The target was a guanylate cyclase domain-containing protein from Pseudonocardiaceae.

Target sequence: MGLEPISRAVLVVDVEKSSERHDREKVELREALYQVLHSGLEAAGLPAERYRLDDLGDGVLAVVDSEVLPLLDPLLEVAVDGLARFNARRDPVSWLRLRFGVHFGLIARDAHGWVGDDVTTAFRIVNGEGVKSVLRAAARAQSVVVVSDAVYRSVVRPGYRGLRAASYRQIHDGGRQVWVRVPGYAEPPVPAEDARPPAPVAAEQAAKSISISTANGNVFAADTIGHVDARTGLGGAP

Starting nanobody, numbered sequentially along the chain: QVQLQESGGGLVQAGGSLRLSCAASGSVTIIDQAGWYRQAPGKQREFVAISLIRATWAAGSVKGRFTISRDNAKNTVYLQMNSLEPEDTAVYYCNVNIGWDSYWGQGTQVTVSA

Predicted structure:
């Protein structure tokens, strides 16, 4: 009998281009990753009993007994600051650059680790080609933060604590709606392969014809993923 | 239920070494995370070292001097403490996480004399 799933916040941290580095450099970068992550956990008031870390080789999975909001602020704010201090002694070509993925949901334990659809979601959003492309386009940044749509709607859009919805941009990545922020940028850059000219818009004439509706009623389905509430239980139905 | 028994503390002169042990007994399955923490009088408990299933790391203040390890067959976690300094004097606590359950030892005193 395995453990029944339990509701948790999920943070995945991945190192950009880890496989392209020498083994000694990998060790140093992994130690720095753990240091910045641990500093963030301490700032969020999360002692050892409140989290479980799993080493992924190229990153870390953190399963956290906490609301999701403290992971975004202060955890990630402190981690981002620690990353900047680590990199300040390095040339940009040698920077440790991180992708942070934040999600929450139901997590179970099996013989090999922490599992479940919500763990898989956290891995998928942090490893999406769209998210990777945003960080590549942000040549002067040291990290990118991606959050699931549920996290965005629950704590980012309302703007709790120091969160600013304007610093996030929605992308569709691997069939998912996710939201990205690049610390140090007011808005995430648009990768060159995603930069398309705006379609010409006959706004006055098009506005008169926009009332086209579908007979199948699909117009409202853009927000079909339920809310996951990290604040007060809003949308936190079982 | 899981019980932890710490051992290996004591009095040692500066520059010396100690090896702490933390043996877990009872309903022990897979230890997901184990660590050592310490608390000096009048201070908050602080992180010393942690062992995950496939990685370890230690606090900067003890890096290179202290090494965490474990023997999963014996359900025992170790802290090898070398080059001890008087500021390492504290009660050392073992923490063991199995699934969502977290267990703490009662602590073992380490005293490092000048």
């Amino acid at each position: 009998m395995g453990l029944e799933p339990i509701s948790r916040a999920v943070l995945v941290v991945d190192v950009e281009k880890s496989s392209e580095r020498h083994d000694r450099e990998k060790v140093e970068l992994r130690e720095a990753l753990y240091q910045v992550l641990h500093s963030g956990l301490e700032a969020a008031g999360l002692p050892a009993e409140r989290y479980r870390l799993d080493d992924l080789g190229d990153g870390v999975l953190a399963v956290v007994d906490s609301e999701v909001l403290p992971l975004l602020d202060p955890l990630l704010e402190v981690a981002v600051d620690g990353l900047a201090r680590f990199n300040a002694r390095r040339d940009p070509v040698s920077w440790l650059r991180l992708r942070f993925g934040v999600h929450f949901g139901l997590i179970a334990r099996d013989a090999h680790g922490w599992v479940g659809d919500d763990v898989t979601t956290a891995f998928r959003i942090v490893n999406g080609e769209g998210v990777k492309s945003v960080l590549r386009a942000a040549a002067r940044a040291q990290s990118v933060v991606v959050v699931s749509d549920a996290v965005y709607r629950s704590v980012v859009r309302p703007g709790y604590r120091g969160l600013r919805a304007a610093s996030y941009r929605q992308i569709h990545d691997g069939g998912r709606q996710v939201w990205v922020r690049v610390p140090g940028y007011a808005e995430p850059p648009v990768p060159a392969e995603d930069a398309r000219p705006p379609a010409p818009v006959a706004a006055e004439q098009a506005a008169k014809s926009i009332s086209i509706s579908t007979a199948n009623g699909n117009v409202f389905a853009a927000d079909t993923i339920g809310h996951v509430d990290a604040r007060t239980g809003l949308g936190g139905a079982p | 239920q899981v019980q932890l028994q710490e051992s290996g503390g004591g009095l040692v002169q500066a520059g010396g070494s100690l090896r702490l042990s933390c043996a877990a007994s009872g309903s022990v399955t897979i230890i997901d995370q184990a660590g050592w923490y310490r608390q000096a009088p009048g201070k908050q408990r602080e992180f010393v070292a942690i062992s995950l299933i496939r990685a370890t790391w230690a606090a900067g203040s003890v890096k290179g001097r202290f090494t965490i390890s474990r023997d999963n067959a014996k359900n025992t976690v170790y802290l090898q403490m070398n080059s001890l300094e008087p500021e390492d004097t504290a009660v050392y606590y073992c923490n063991v996480n199995i699934g969502w359950d977290s267990y703490w030892g009662q602590g073992t005193q380490v005293t490092v004399s000048a």

All structures and binding outcomes described here were computed, and none was measured.

The first mutant, I30->G, removed a CDR1 side chain that grazed target R109 and A111. It was predicted to underperform the parent, which was retained. Glycine made no lasting contact, and binder Q33 lost its hydrogen bond to the backbone of target A48. The isoleucine may have helped to hold the loop in shape, since glycine allows much more backbone freedom.

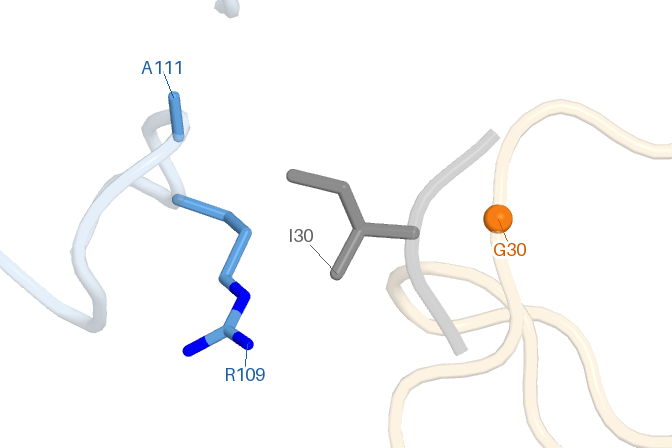
I30->G near target R109 and A111, with the old side chain in gray, the new in orange and target residues in blue. Each close-up shows one of several predicted models, with close polar atoms joined by dashes; only those that persist from model to model count as bonds in the text.

I53->R replaced a CDR2 residue in only faint contact with target R109. This mutation raised the predicted affinity, and the mutant became the parent. The arginine hydrogen-bonded to the backbone of target A111 and H112. Its long reach and multiple donor groups suit an exposed loop backbone, a benefit that apparently outweighed the nearby positive charge of R109.

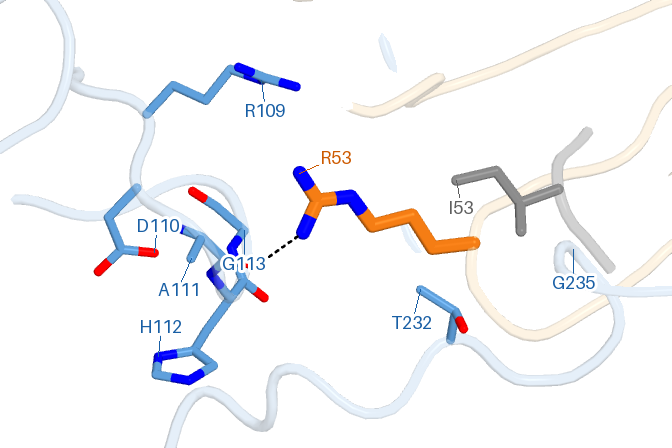
I53->R with target R109, A111 and H112.

R53->T + W57->F altered both that arginine and a CDR2 tryptophan resting on target Y34, Q35 and H38. The computed effect was to weaken binding greatly, and the parent was kept. Phenylalanine touched the same helical residues, but threonine made no stable contact, the pose shifted, and binder R54 lost a salt bridge to target D54. Threonine was probably too short to reach the loop, although the two mutations could not be judged separately.

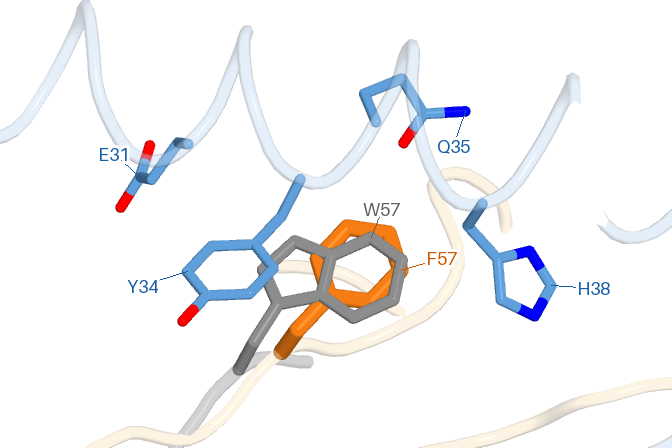
W57->F against target Y34, Q35 and H38.

R53->L + G99->Y combined another replacement of the arginine with a change in CDR3, where the glycine backbone bonded to target R52. The pair fell far below the parent in the predictions and was discarded. The model could not place the mutant with confidence. A leucine side chain cannot donate hydrogen bonds, but the added bulk of tyrosine may also have contributed.

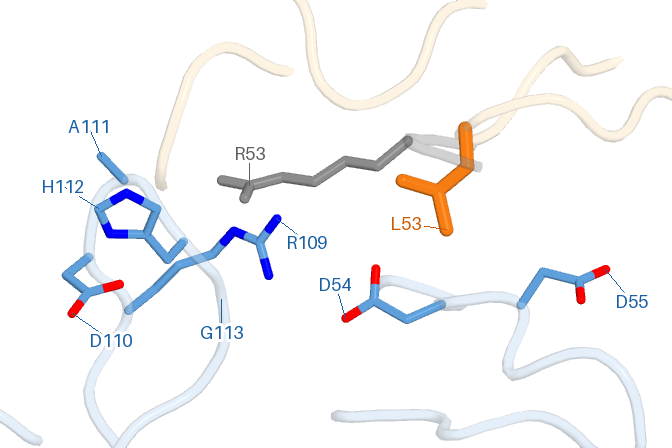
R53->L near target R109, A111 and H112.

T29->Q + G99->W changed the same glycine together with a CDR1 threonine that brushed target R109. Predicted affinity fell, so neither mutation was kept. Glutamine lay against target M1, while tryptophan preserved the backbone bond to R52 and packed on I6, A108, R109 and W114. Binder W104 also gained a hydrogen bond to target E49. These added contacts did not explain the decline.

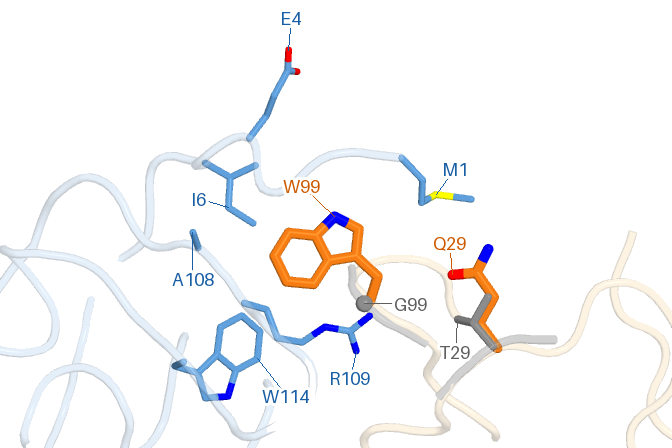
T29->Q + G99->W with target M1, I6, A108, R109 and W114.

L52->Y exchanged a CDR2 leucine seated against target Y34 and L53. Its predicted effect was a severe weakening of binding, and it was rejected. No reliable pose emerged. A rigid ring with a polar tip may have been a poor fit for the hydrophobic space that leucine occupied.

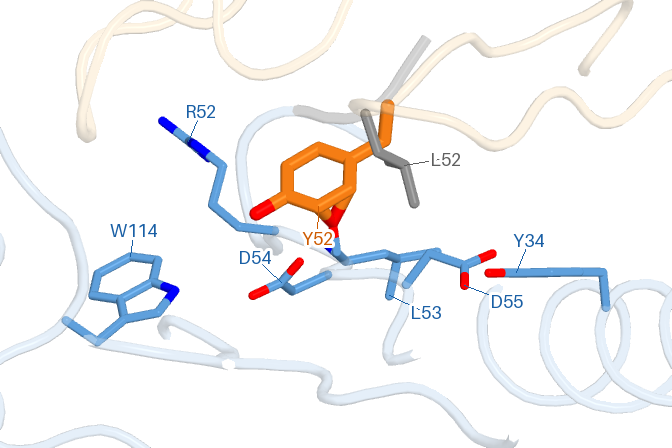
L52->Y with target Y34, L53, D54 and D55.

R54->Q + W57->M replaced the tryptophan on the target helix and a CDR2 arginine that paired with target D54 and bonded to the backbone of D55. The mutant was predicted to perform far worse than the parent and was dropped. Its position on the target was uncertain. Losing the positive charge, the aromatic ring or both could have been responsible.

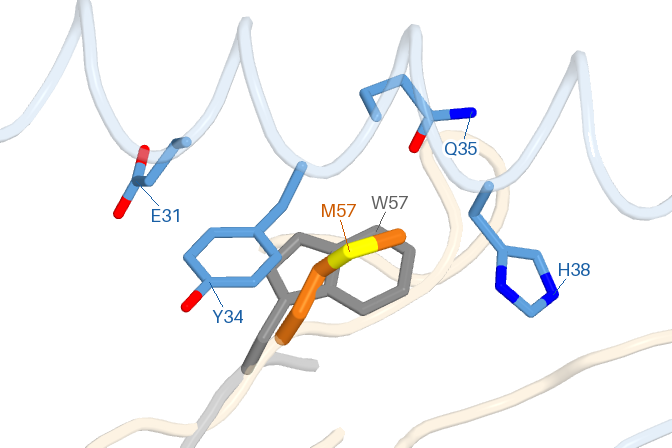
W57->M beside target Y34, Q35 and H38.

R53->K + A55->R altered the arginine bonded to the target loop and a CDR2 alanine that packed on target D55. The mutations sharply lowered computed affinity, leaving the parent in place. Lysine only grazed H112, suggesting that positive charge alone could not reproduce the arginine's bonds. The new R55 formed a salt bridge with target D55 and touched Y34, but also pressed against the like-charged target R30. Binder R54 lost its own salt bridge, and binder Q33 its packing on target Y51.

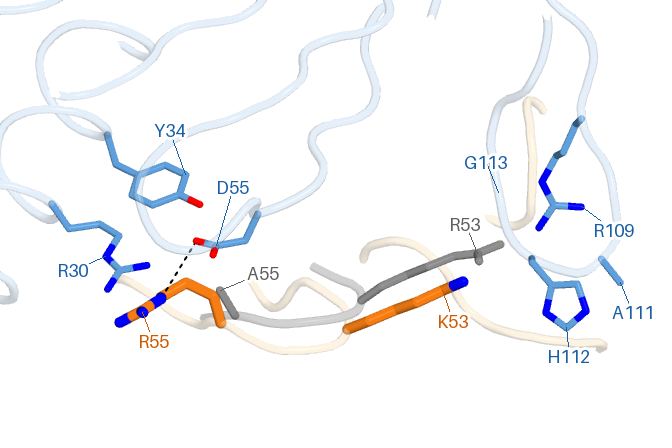
R53->K + A55->R with target R30, Y34, D55 and H112.

W57->Y changed only the aromatic residue lying on target Y34, Q35 and H38. It left predicted binding about the same and was not adopted. Tyrosine retained the contacts with Y34 and H38 but not Q35, so a smaller ring seemed sufficient to cover this part of the helix.

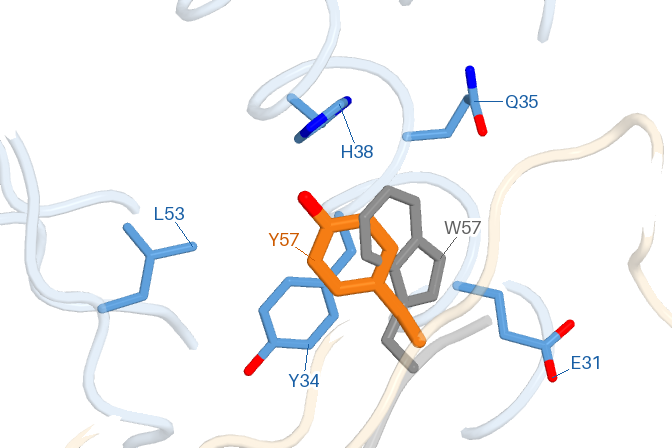
W57->Y against target Y34, Q35 and H38.

I30->R + W57->F replaced that tryptophan along with the CDR1 isoleucine, which in this parent packed on target A111 and bonded through its backbone to R109. The mutant ranked far beneath the parent in the predictions and was set aside. Phenylalanine again preserved the helix contacts, whereas arginine scarcely reached A111. Binder R53 lost its bond to A111, R54 its salt bridge and Q33 its packing on target Y51, although W104 gained contacts with target E49. A charged residue at position 30 may have unsettled the neighboring loops, but the phenylalanine could not be excluded as a cause.

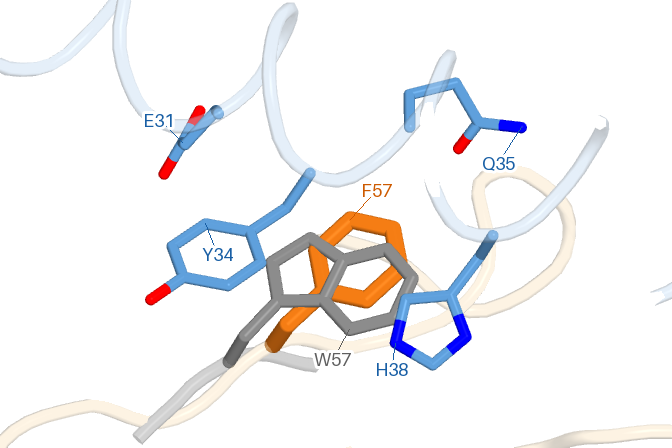
W57->F with target E31, Y34, Q35 and H38.

W57->Y + D101->Y paired tyrosine on the helix with replacement of a CDR3 aspartate whose backbone bonded to target R52. Together they increased the predicted affinity, and both were carried forward. Y57 packed on target Y34, H38 and L53 and now hydrogen-bonded to H38, while Y101 simply kept the backbone bond. Because W57->Y alone had made little difference, the gain presumably required D101->Y, by itself or in combination, though the contacts at position 101 did not show why.

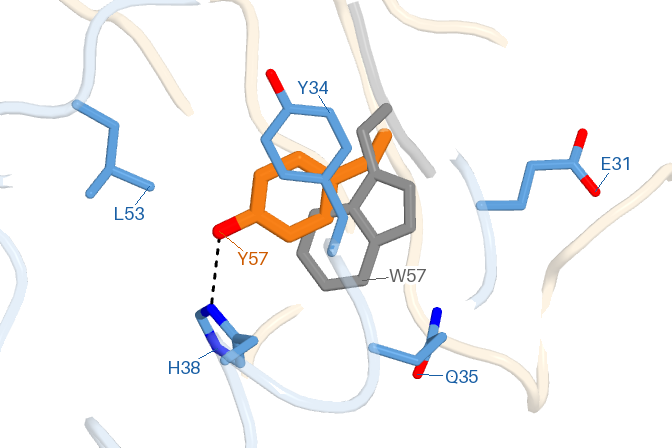
W57->Y with target Y34, H38 and L53.

S102->R changed a small CDR3 residue in contact with target E49. The modelled effect was to weaken binding drastically, and serine was retained. No dependable complex was obtained. Although arginine could in principle pair with the glutamate, there may have been too little room for it.

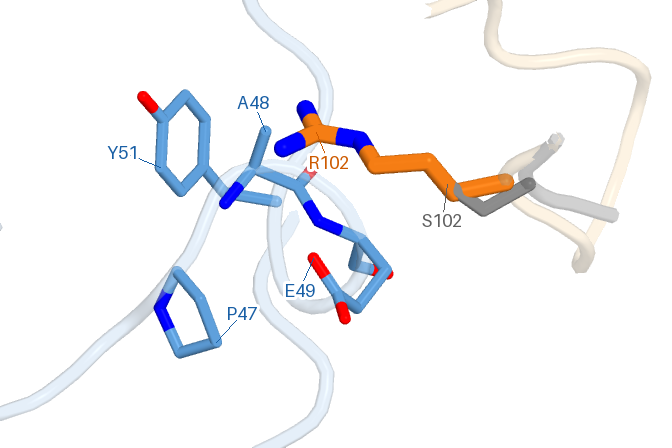
S102->R laid onto the parent's pose near target A48, E49 and Y51.

L52->I substituted an isomer for the leucine against target Y34 and L53. This mutant was predicted to fall far short of the parent and was not kept. Isoleucine held both contacts and added target D54 and D55, but binder I30 lost its hold on R109 and A111, and binder R53 its bond to A111. Branching closer to the backbone may have displaced the loop. Taken with the tyrosine result, this suggested that the site depended on leucine's particular shape.

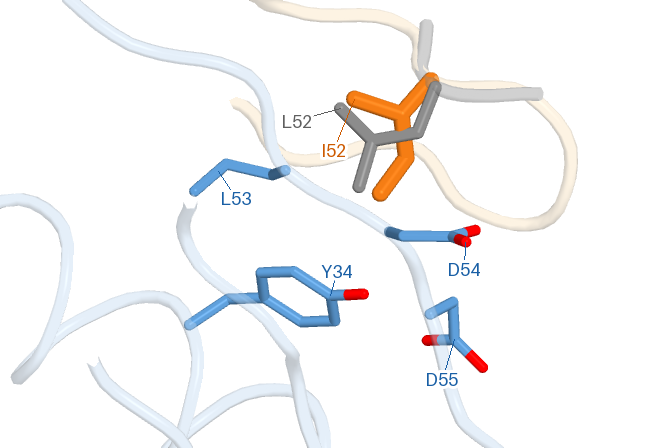
L52->I with target Y34, L53, D54 and D55.

I50->L + W100->M changed a CDR2 residue that skimmed target Y51 and a CDR3 tryptophan that packed on target I6, R8, R52, V63 and W114 and made a backbone bond to R52. Predicted affinity dropped steeply, and the parent was unchanged. The nanobody shifted, leaving leucine against target L53 and methionine against only L3. New contacts formed elsewhere, but binder I30 and D32 lost contacts with target R109. A flexible methionine probably could not replace the broad indole ring, although its effect was not isolated.

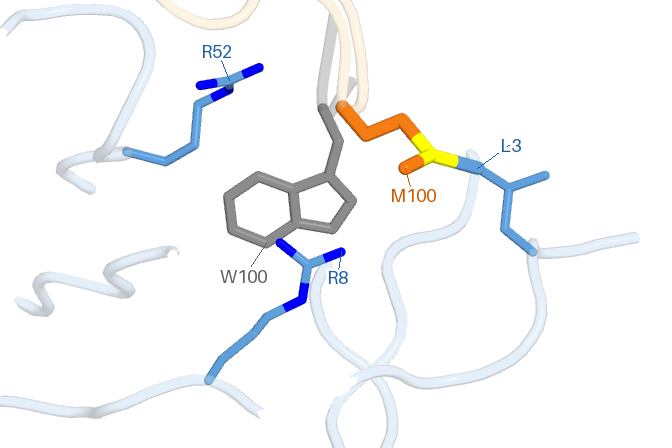
W100->M with target L3, R8 and R52, the old binder laid onto the new pose.

T56->S + A58->S altered two CDR2 residues, a threonine with no persistent target contact and an alanine whose backbone bonded to target Q35. The pair strengthened predicted binding, and this mutant became the parent. S56 still made no regular contact and S58 kept the same bond, so the contacts did not account for the improvement. A subtle change in loop conformation was possible, but neither serine could be credited individually.

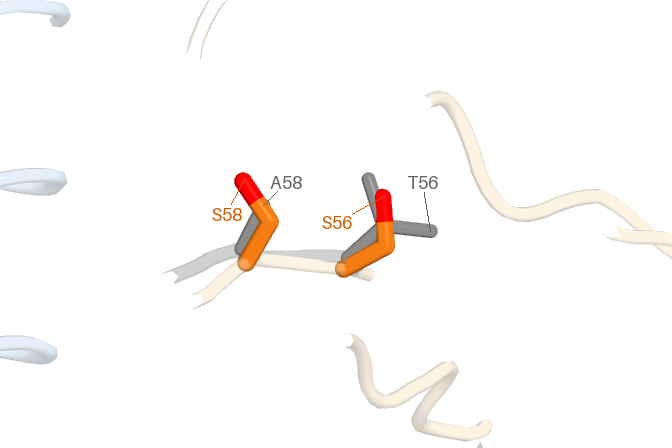
T56->S + A58->S, with no target residue close enough to be drawn.

R54->G removed the side chain of the arginine that engaged target D54 and the backbone of D55. The mutant was predicted to be far inferior to the parent and was rejected. Glycine only brushed target R30 and D55, and binder I30 no longer packed on target A111. This single mutation supported a role for arginine at the acidic patch, although extra loop flexibility may have added to the loss.

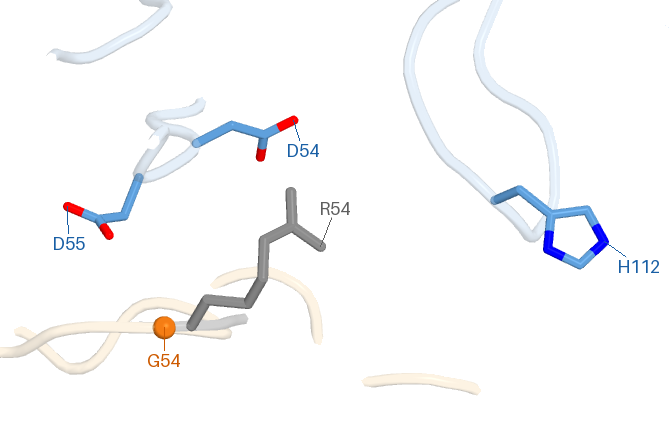
R54->G near target D54, D55 and H112.

L52->W + R54->W replaced both the leucine on target Y34 and L53 and the arginine paired with target D54. Computed affinity was much lower, and the parent stood. The model found no convincing placement. Crowding at position 52 and loss of charge at position 54 would each have been consistent with the earlier mutants.

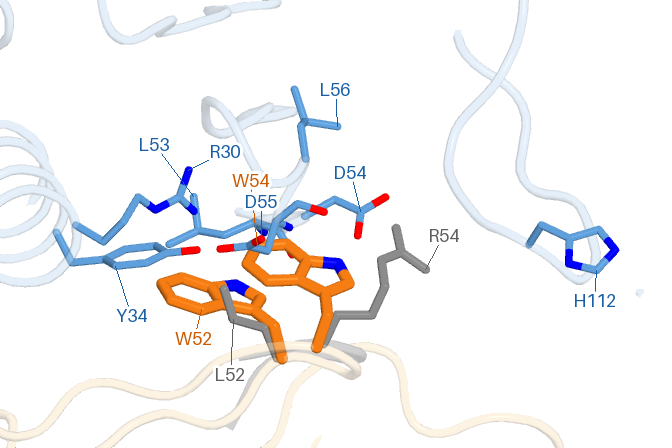
L52->W + R54->W laid onto the parent's pose near target Y34, L53, D54 and D55.

The best design carried I53->R + T56->S + W57->Y + A58->S + D101->Y. It had a confidently modelled interface and was predicted to bind far better than the starting nanobody.

Final sequence: QVQLQESGGGLVQAGGSLRLSCAASGSVTIIDQAGWYRQAPGKQREFVAISLRRASYSAGSVKGRFTISRDNAKNTVYLQMNSLEPEDTAVYYCNVNIGWYSYWGQGTQVTVSA

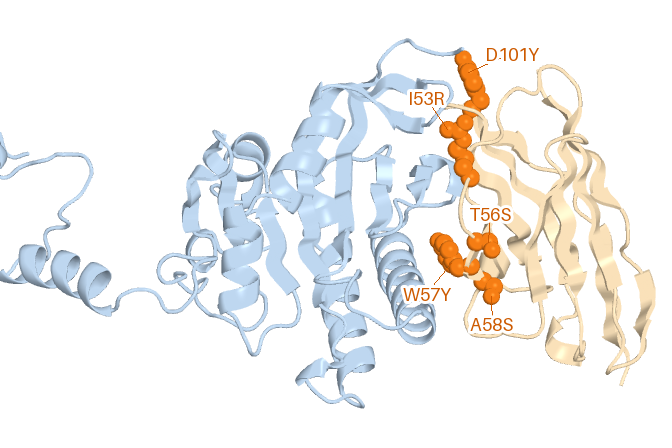
The final complex, with the target in pale blue, the binder in pale orange and side chains that differ from the start as orange spheres.

Overall, the predictions favored a binder whose CDR2 offered leucine at 52 to target Y34 and L53, arginine at 53 to the backbone of A111 and H112, arginine at 54 to D54, and tyrosine or tryptophan at 57 to the helix around H38. The preferred CDR3 kept backbone bonds to target R52, tryptophan at 100 against the patch including I6, V63 and W114, and small residues at 99 and 102. Binder I30 was best left against target A111. Tyrosine at 101 and serines at 56 and 58 were favored only as parts of paired mutations. Binder D32 and K63, which formed salt bridges with target R109 and E31, and Q33 and N97, which bonded to the target backbone, also supported the modelled interface but were never varied. The predictions argued against reshaping position 52, giving up either CDR2 arginine, or placing arginine at 55 or 102 merely because an acidic target residue lay nearby.